An aspartate on a loop crowded with acidic residues is the landmark of this site on an FeS cluster biogenesis domain-containing protein from Pseudomonadota. The binder is an antibody Fv, with heavy and light chains each numbered sequentially.

Target: MFKITPEAAMQIKKNNTDNLPLRVAAKYEEDGSIHYGMGFDDRGLDEDITIKSEGIDIVIEASSIPILNDTTLDYAKLDGDDQSFIFINPKDPNYKAPTE

Starting design: VH: DVQLQESGPSLVKPSQTLSLTCSVTGDSVTRRAWSWIRKFPGNRLEYMGYVSYDGSAYYNPSLKSRISITRDTSKNQYYLDLNSVTTEDTATYYCANGRGEYWGQGTLVTVSA VL: DIVLTQSPATLSVTPGNSVSLSCRASQSDLNYVHWYQQKSHESPRLLIKATPYPNSGIPSRFSGSGSGTDFTLSINSVETEDFGMYFCQQKKDGRGTFGGGTKLEIK

Predicted structure:
């Protein structure tokens, strides 16, 4: 299932000034890489779904459901960067398993 | 909370147009997709189509020549028109949001001479 | 066109036993189904969305599984309020398609 971490939920709440659901999307690019999108929006297509994770309402675009099923949204630092939202997805060709 | 209620005639003659209204409360008709579903005698469900948040409509291909789904944003309602009905259109008609989270109670429409 | 084939058409079960309901899709590109319950004189109730996700307030004895073209609704320890019709659904390009349904009845 798609889920978010407590760290991501905290940052989402801070950014969510209009009290809207989080909308997430993913698609494969032609080279096999995955492009992710996120934003606050409650406009949904008929086929989209809404789930709840860490107290956050999340709309998943229908075409993204198979891509995101084992994905975790986190808020953390990567190699020398400021904190950012990170999609941790085992299906992503750029995915590296945690060393711990 | 979101509530939906169907209204319209319970009896329609063959060859006429079946027209139903769904009244929506607790949300704006412009913020979701809204669908019509019917249940035939014998417990078979048929998804008829929907109107999207932007007013575009999408229809089951089996009904495409006969069906129209429209909305009135000022009344917060959406509508089903089904042309040229036959007795095979006798069913319980439901309105629902597109994701199937909220349903009306259903209204039985009988098509009979 | 999407075609969903549900089996069996009728499933008789003694309360307390577990059951599995099958839904087979004619196309594999969607890779998930939604499941609805409809009891007599009630509107359909969304149970499971996009195969594994339970709808809000759905008892944990209901679970969805499967991928490709083969999907299963499992009900662990069937309760008397669970008897009724069960439908699978797929949506593509803004259109939904329901399966023919499985009737769950007391044995």

That aspartate, target D46, meets heavy A33, Y47 and Y50 and light K91. Nothing here is measured in a lab: structures and outcomes are all computed. Each mutant is compared with the template, the best design so far.

## Light 32 to leucine

Problem: Light Y32 rests against target I65. Would you expect Y to L at position 32 to destabilise the complex?

Solution: Yes, the complex is likely destabilised, and no reliable pose emerges. Leucine is hydrophobic, but may lack the ring's reach.

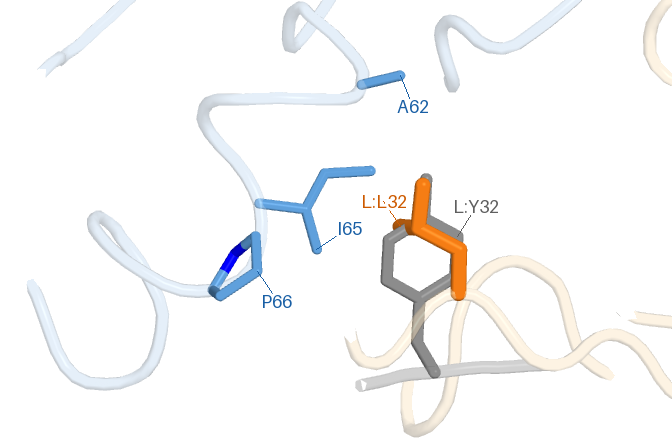
Light Y to L at position 32 near target A62, I65 and P66, with the old side chain gray, the new one orange and the target blue. Only one of the repeated predictions is pictured each time, with dashes for its possible hydrogen bonds; the discussion ignores those that don't recur across predictions.

## Heavy 52 and 99, light 50 and 53

Problem: The heavy swaps are S to R at position 52 and R to F at 99; the light swaps are A to S at 50 and Y to G at 53. Heavy S52 has no steady partner, while R99 bonds to target D48 and T50. Light A50 touches target I49 and I65, and Y53 touches M1, F2, I49 and I51. What is the predicted effect on binding?

Solution: Negative. The placement becomes uncertain. Lost hydrogen bonds and packing could both contribute.

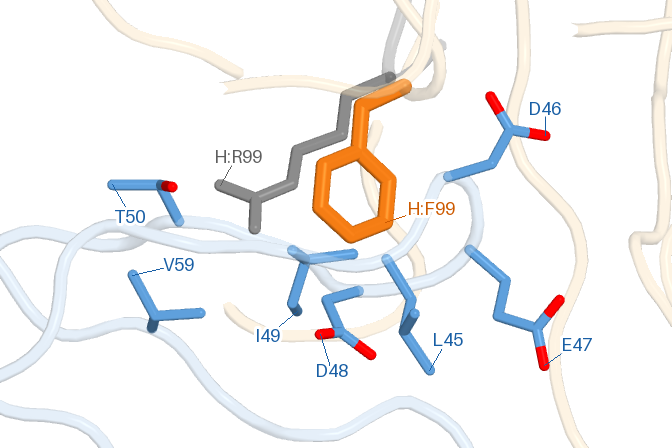
Heavy R to F at position 99 near target D48 and T50, overlaid on the earlier pose.

## Heavy 99 to glutamine

Problem: Heavy R99, in CDR-H3, hydrogen-bonds to target T50 and the D48 backbone, and lies near target R23. With R to Q at position 99, is mutant or template predicted to bind more tightly?

Solution: The mutant, which becomes the template. Glutamine keeps those bonds, adds one to the T50 backbone and packs against I49, while light K91 gains packing on target D46. A neutral amide probably suits this spot because it bonds without repelling R23.

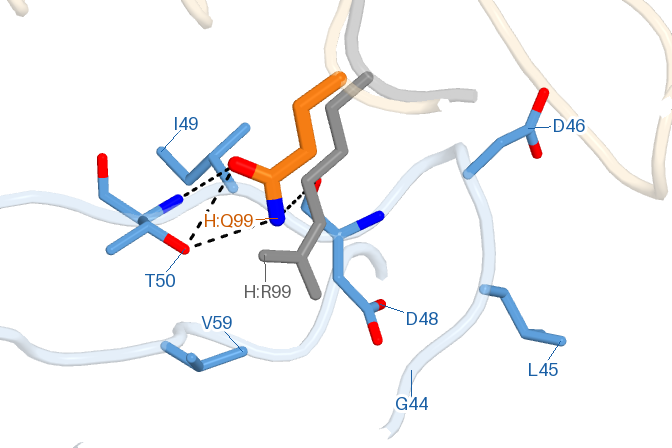
Heavy R to Q at position 99 beside target D48, I49 and T50.

## Heavy 99, light 31, 52 and 55

Problem: Heavy Q to R at position 99 joins light N to F at 31, P to V at 52 and N to D at 55. Heavy Q99 holds target D48 through T50. Light N31 touches target P66, P52 touches M1, and N55 has no regular contact. Should this destabilise the complex?

Solution: Yes, predicted stability drops sharply, leaving no dependable pose. Restoring arginine undoes the previous gain, though the other swaps may add to the damage.

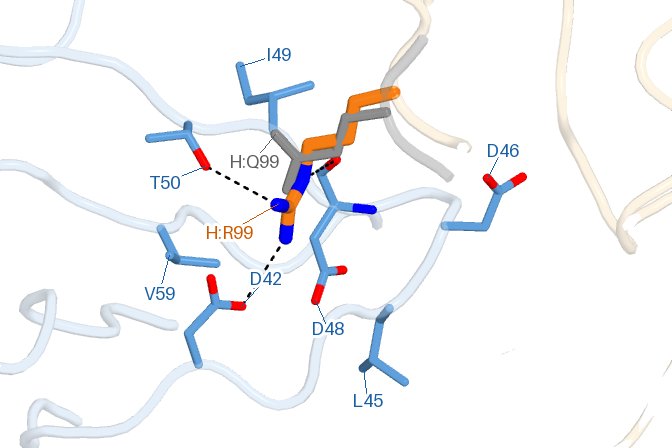
Heavy Q to R at position 99 near target D48, I49 and T50.

## Light 32 to aspartate

Problem: Light Y32, in CDR-L1, leans on target I65. How should Y to D at position 32 affect binding?

Solution: Negative, and strongly so in the prediction, which finds no clear pose. Aspartate brings charge to a hydrophobic contact near acidic target E47. Since leucine also loses, the ring itself probably matters.

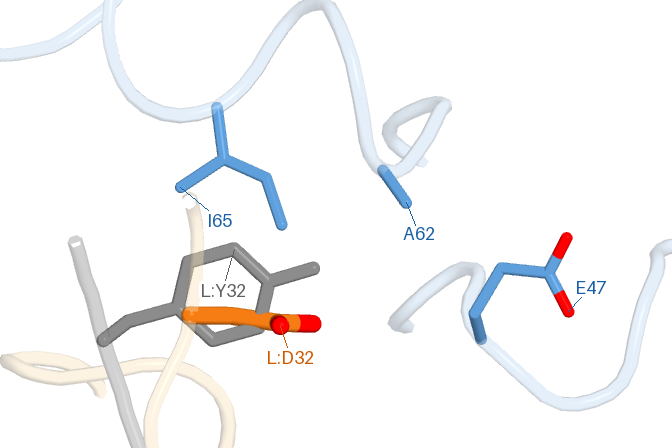
Light Y to D at position 32 near target E47, A62 and I65.

## Light 53 to glutamate

Problem: Light Y53, in CDR-L2, packs against target M1, I49 and I51 and hydrogen-bonds to the F2 backbone. Compare Y to E at position 53 with the template: which should bind more tightly?

Solution: The template, by a wide predicted margin. The mutant cannot be placed reliably. A carboxylate is presumably a poor substitute for a ring on this greasy patch.

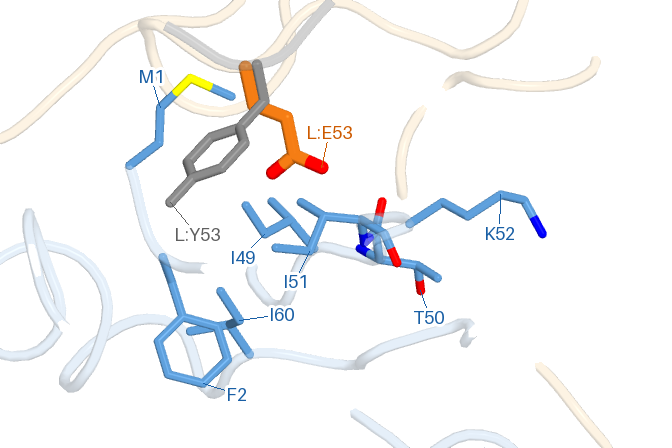
Light Y to E at position 53 near target M1, F2, I49 and I51, overlaid on the earlier pose.

## Heavy 50, light 30, 52 and 53

Problem: Heavy Y to G at position 50 comes with light L to I at 30, P to D at 52 and Y to H at 53. Heavy Y50 presses on target D46. Light L30 grazes target P66, while P52 and Y53 share M1. Would you expect a less stable complex?

Solution: Yes, likely much less stable, with no settled pose. Both tyrosine contacts are altered and a charge appears near M1, so the blame cannot be assigned.

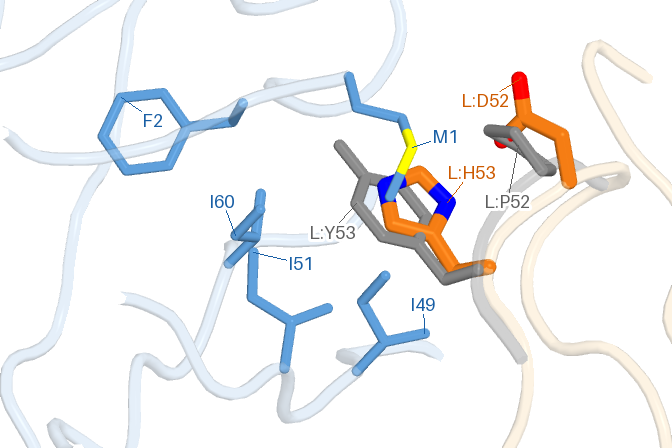
Light Y to H at position 53 and P to D at 52 near target M1 and I51, overlaid on the earlier pose.

## Heavy 31 and 53, light 53 and 94

Problem: The heavy swaps are R to D at position 31 and Y to D at 53; the light swaps are Y to W at 53 and G to H at 94. Heavy R31 forms a salt bridge with target D42, and heavy Y53 touches R43. Light Y53 covers the M1 patch, and G94 has no lasting contact. What is the predicted effect on binding?

Solution: Strongly negative, without a trustworthy pose. Added acids may repel the acidic loop, or tryptophan may be too bulky.

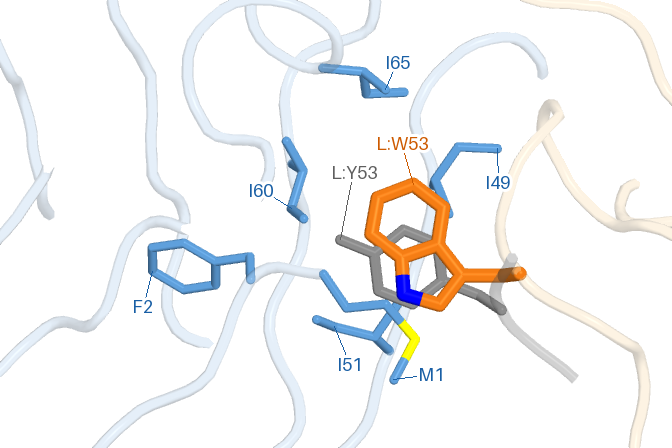
Light Y to W at position 53 near target M1, F2, I49 and I51.

## Heavy 53 to glutamine

Problem: Heavy Y53, in CDR-H2, lies against target R43. After Y to Q at position 53, which is expected to bind more tightly, mutant or template?

Solution: The template is. Glutamine still touches R43, but light K91 loses its hydrogen bond to the target D46 backbone. An aromatic face may support arginine better than a flexible amide does.

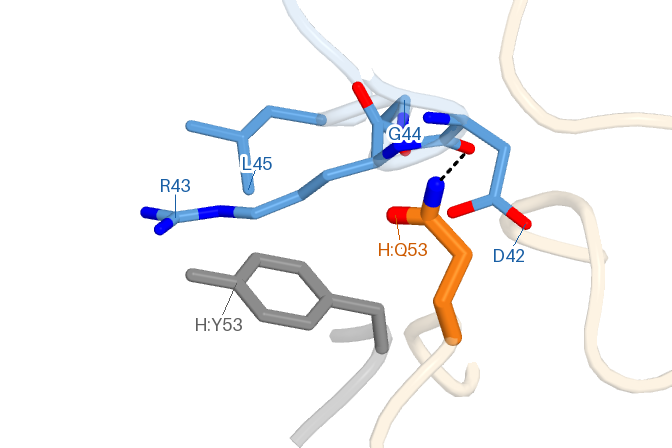
Heavy Y to Q at position 53 beside target D42, R43 and G44.

## Light 53 to histidine

Problem: Light Y53 both covers target M1, I49 and I51 and bonds to F2. Would Y to H at position 53, on its own, destabilise the complex?

Solution: Yes, the predicted loss is large and the pose unresolved. Histidine can donate a hydrogen bond, but is probably too short and polar to fill both roles.

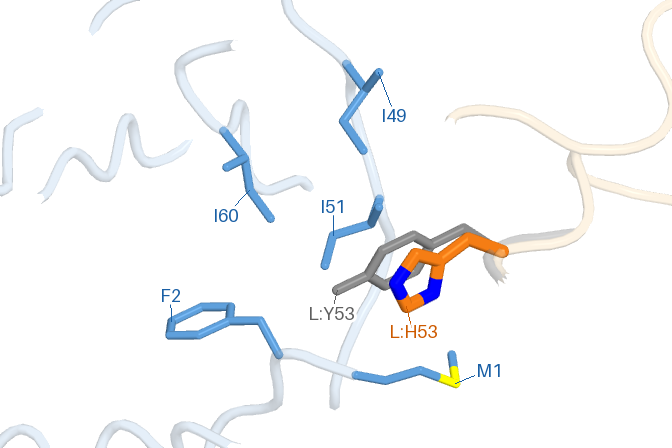
Light Y to H at position 53 near target M1, F2 and I51, overlaid on the earlier pose.

## Light 50 to valine

Problem: Light A50 nestles against target I49 and I65. What should A to V at position 50 do to binding?

Solution: Negative. The modelled drop is steep, and no convincing pose remains. Valine matches the hydrophobic surroundings, so its branched bulk is the likely trouble.

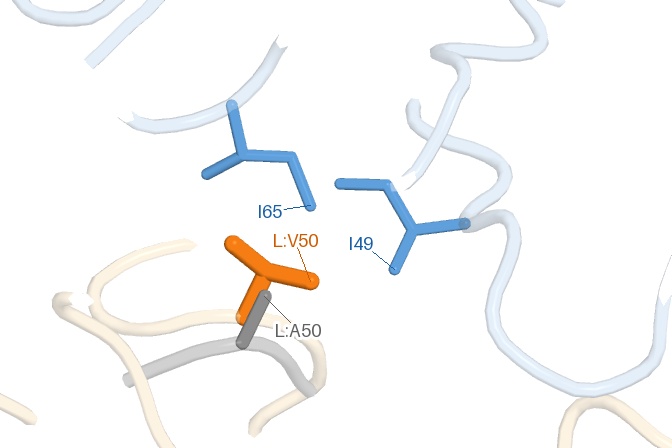
Light A to V at position 50 beside target I49 and I65.

## Light 53 to leucine

Problem: The ring of light Y53 sits on target M1, I49 and I51. Does Y to L at position 53 or the template have the tighter predicted binding?

Solution: The template, by far. The mutant's position is uncertain. Leucine cannot hydrogen-bond to the target F2 backbone, which suggests that hydrophobicity alone is insufficient.

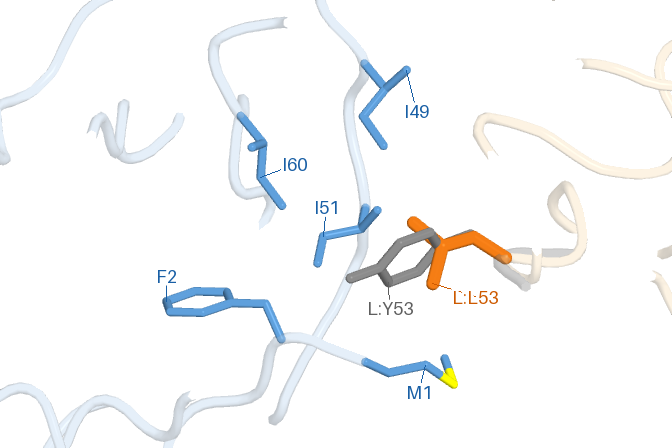
Light Y to L at position 53 near target M1, I49 and I51, overlaid on the earlier pose.

## Light 53 to phenylalanine

Problem: Light Y53 combines packing with a bond to the target F2 backbone. Would you expect Y to F at position 53 to destabilise the complex?

Solution: Yes, it is likely destabilised severely, with no firm pose. Only the hydroxyl is removed, pointing to the F2 hydrogen bond as a key anchor. The other replacements at this position also lack a donor with tyrosine's geometry.

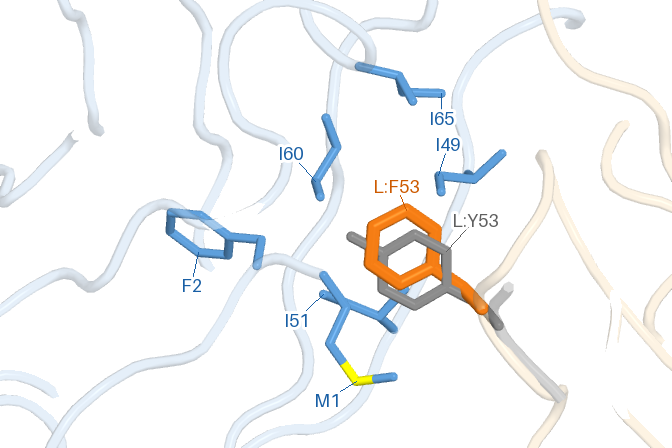
Light Y to F at position 53 near target M1, F2, I49 and I51.

## Heavy 50 to arginine

Problem: Heavy Y50 packs against target D46. What is the predicted effect of Y to R at position 50 on binding?

Solution: Neutral, so the template stays. Arginine keeps the packing and forms a salt bridge with D46, and heavy S52 adds a hydrogen bond. However, heavy Y47 and light K91 lose their hold on D46, so gains and losses seem to cancel.

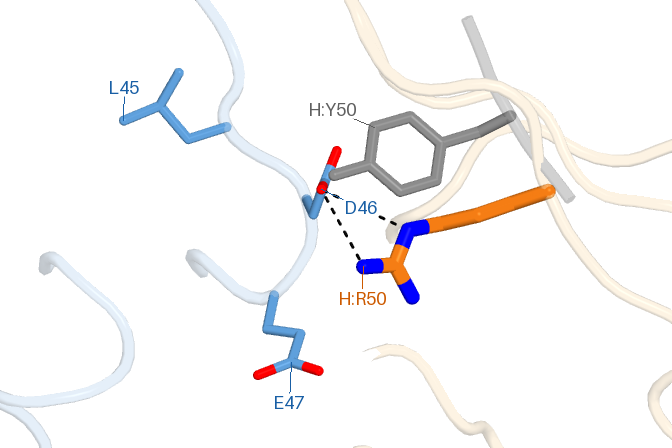
Heavy Y to R at position 50 beside target L45, D46 and E47.

## Heavy 30, light 53, 91 and 93

Problem: Heavy T to W at position 30 accompanies light Y to L at 53, K to L at 91 and D to Y at 93. Heavy T30 has no stable contact. Light Y53 covers the target's M1 patch, K91 holds D46, and D93 sits near like-charged E47. Which should bind more tightly, mutant or template?

Solution: The template is predicted to be far ahead, and the mutant lacks a credible pose. Leucine at light 53 is very costly alone, so this says little about the other swaps.

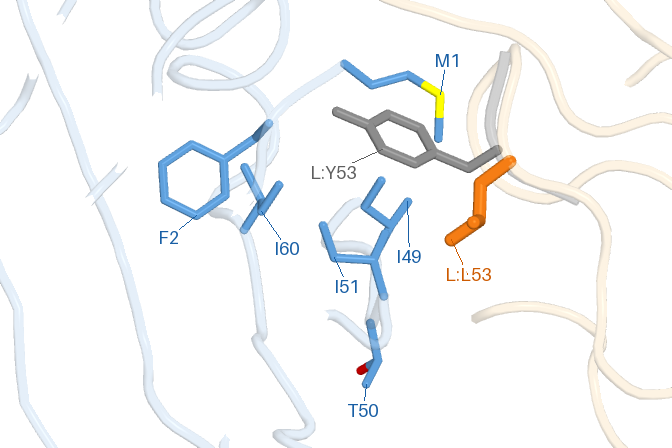
Light Y to L at position 53 near target M1, F2 and I51, overlaid on the earlier pose.

## Heavy 33, light 52, 54 and 94

Problem: Heavy A to S at position 33 comes with light P to V at 52, P to L at 54 and G to K at 94. Heavy A33 touches target L45 and D46. Light P52 touches target M1, while P54 and G94 make no steady contact. Would you expect destabilisation?

Solution: No, the complex is likely stabilised, and this becomes the template. Heavy S33 brushes target G44 and D46, light V52 keeps M1, and L54 and K94 find no steady partner. Light K49 gains packing on target I49, while K91 lets go of D46. Light D93 no longer sits near target E47, which may ease repulsion, but no single swap can take the credit.

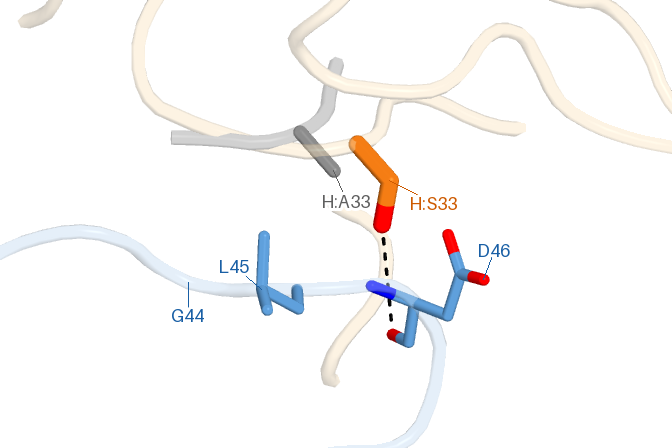
Heavy A to S at position 33 beside target G44, L45 and D46.

## Heavy 33 and 99, light 31 and 52

Problem: The heavy swaps are S to A at position 33 and Q to R at 99; the light swaps are N to R at 31 and V to P at 52. Heavy S33 skims target G44 and D46, and Q99 bonds to D48 and T50. Light N31 meets target P66, and V52 meets M1. What is the expected effect on binding?

Solution: Strongly negative in the prediction, with the pose left in doubt. Arginine at heavy 99 may again repel target R23, though the swaps cannot be separated.

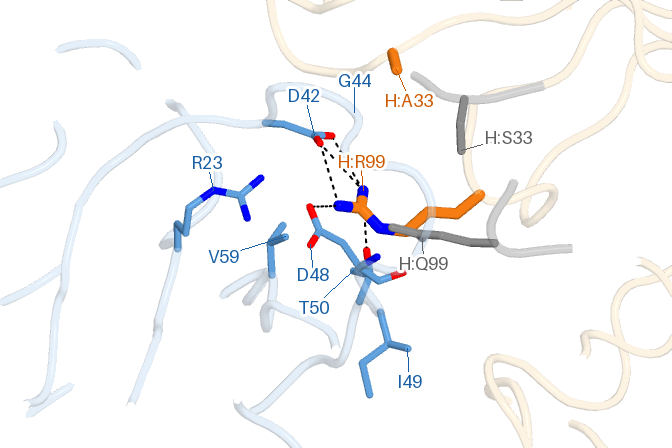
Heavy Q to R at position 99 and S to A at 33 near target R23, G44, D48 and T50.

## Heavy 32 to glycine

Problem: Heavy R32, in CDR-H1, hydrogen-bonds to the target D42 backbone. With R to G at position 32, is mutant or template predicted to bind more tightly?

Solution: The mutant, and the swap is kept. Glycine makes no steady contact, and heavy R31 loses its salt bridge with target D42. The contacts do not explain the gain; a more flexible loop is one possibility.

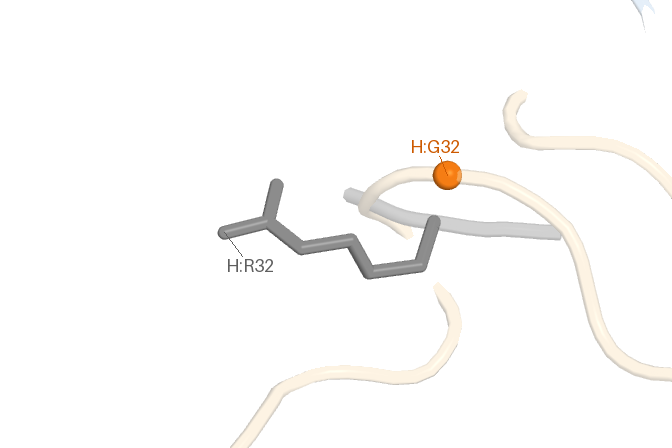
Heavy R to G at position 32, with the old binder overlaid on the new pose and no target residue close enough to draw.

## What the target wants

The best design carries heavy G32, S33 and Q99 with light V52, L54 and K94. It is predicted to bind far better than the start, with moderate confidence in its interface.

Final design: VH: DVQLQESGPSLVKPSQTLSLTCSVTGDSVTRGSWSWIRKFPGNRLEYMGYVSYDGSAYYNPSLKSRISITRDTSKNQYYLDLNSVTTEDTATYYCANGQGEYWGQGTLVTVSA VL: DIVLTQSPATLSVTPGNSVSLSCRASQSDLNYVHWYQQKSHESPRLLIKATVYLNSGIPSRFSGSGSGTDFTLSINSVETEDFGMYFCQQKKDKRGTFGGGTKLEIK

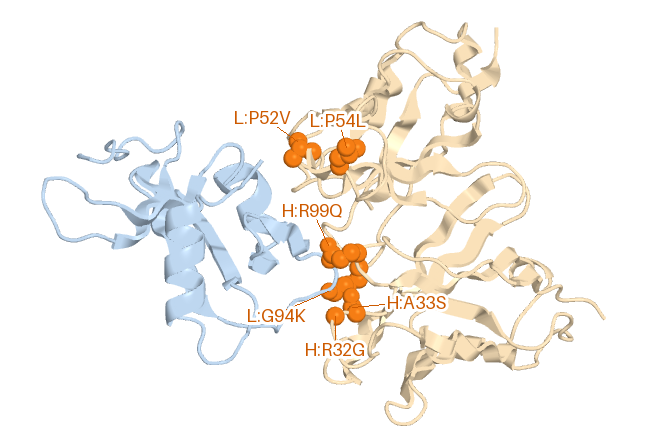
The final complex, with the target pale blue, the binder pale orange and side chains that differ from the start as orange spheres.

On the target's hydrophobic patch, the predictions favor tyrosine at light 53, packing on M1 and I51 and bonding to the F2 backbone. They also favor tyrosine at light 32, which finally packs on I49, A62 and I65 and bonds to the E47 backbone, and a small alanine at light 50 against I49.

Along target D48 to T50, they favor a neutral hydrogen-bonding glutamine at heavy 99, and against target R43, tyrosine at heavy 53. In the final model, heavy S33, Y47 and Y50 surround target D46, while light K91 and K94 form salt bridges with D46 and E47, although the lysines are never tested alone.

The predictions argue against replacing either of those light tyrosines, adding bulk at light 50, or putting arginine at heavy 99. Salt bridges alone are an unreliable guide: adding one at heavy 50 brings no predicted gain, and the design improves while losing the one to target D42.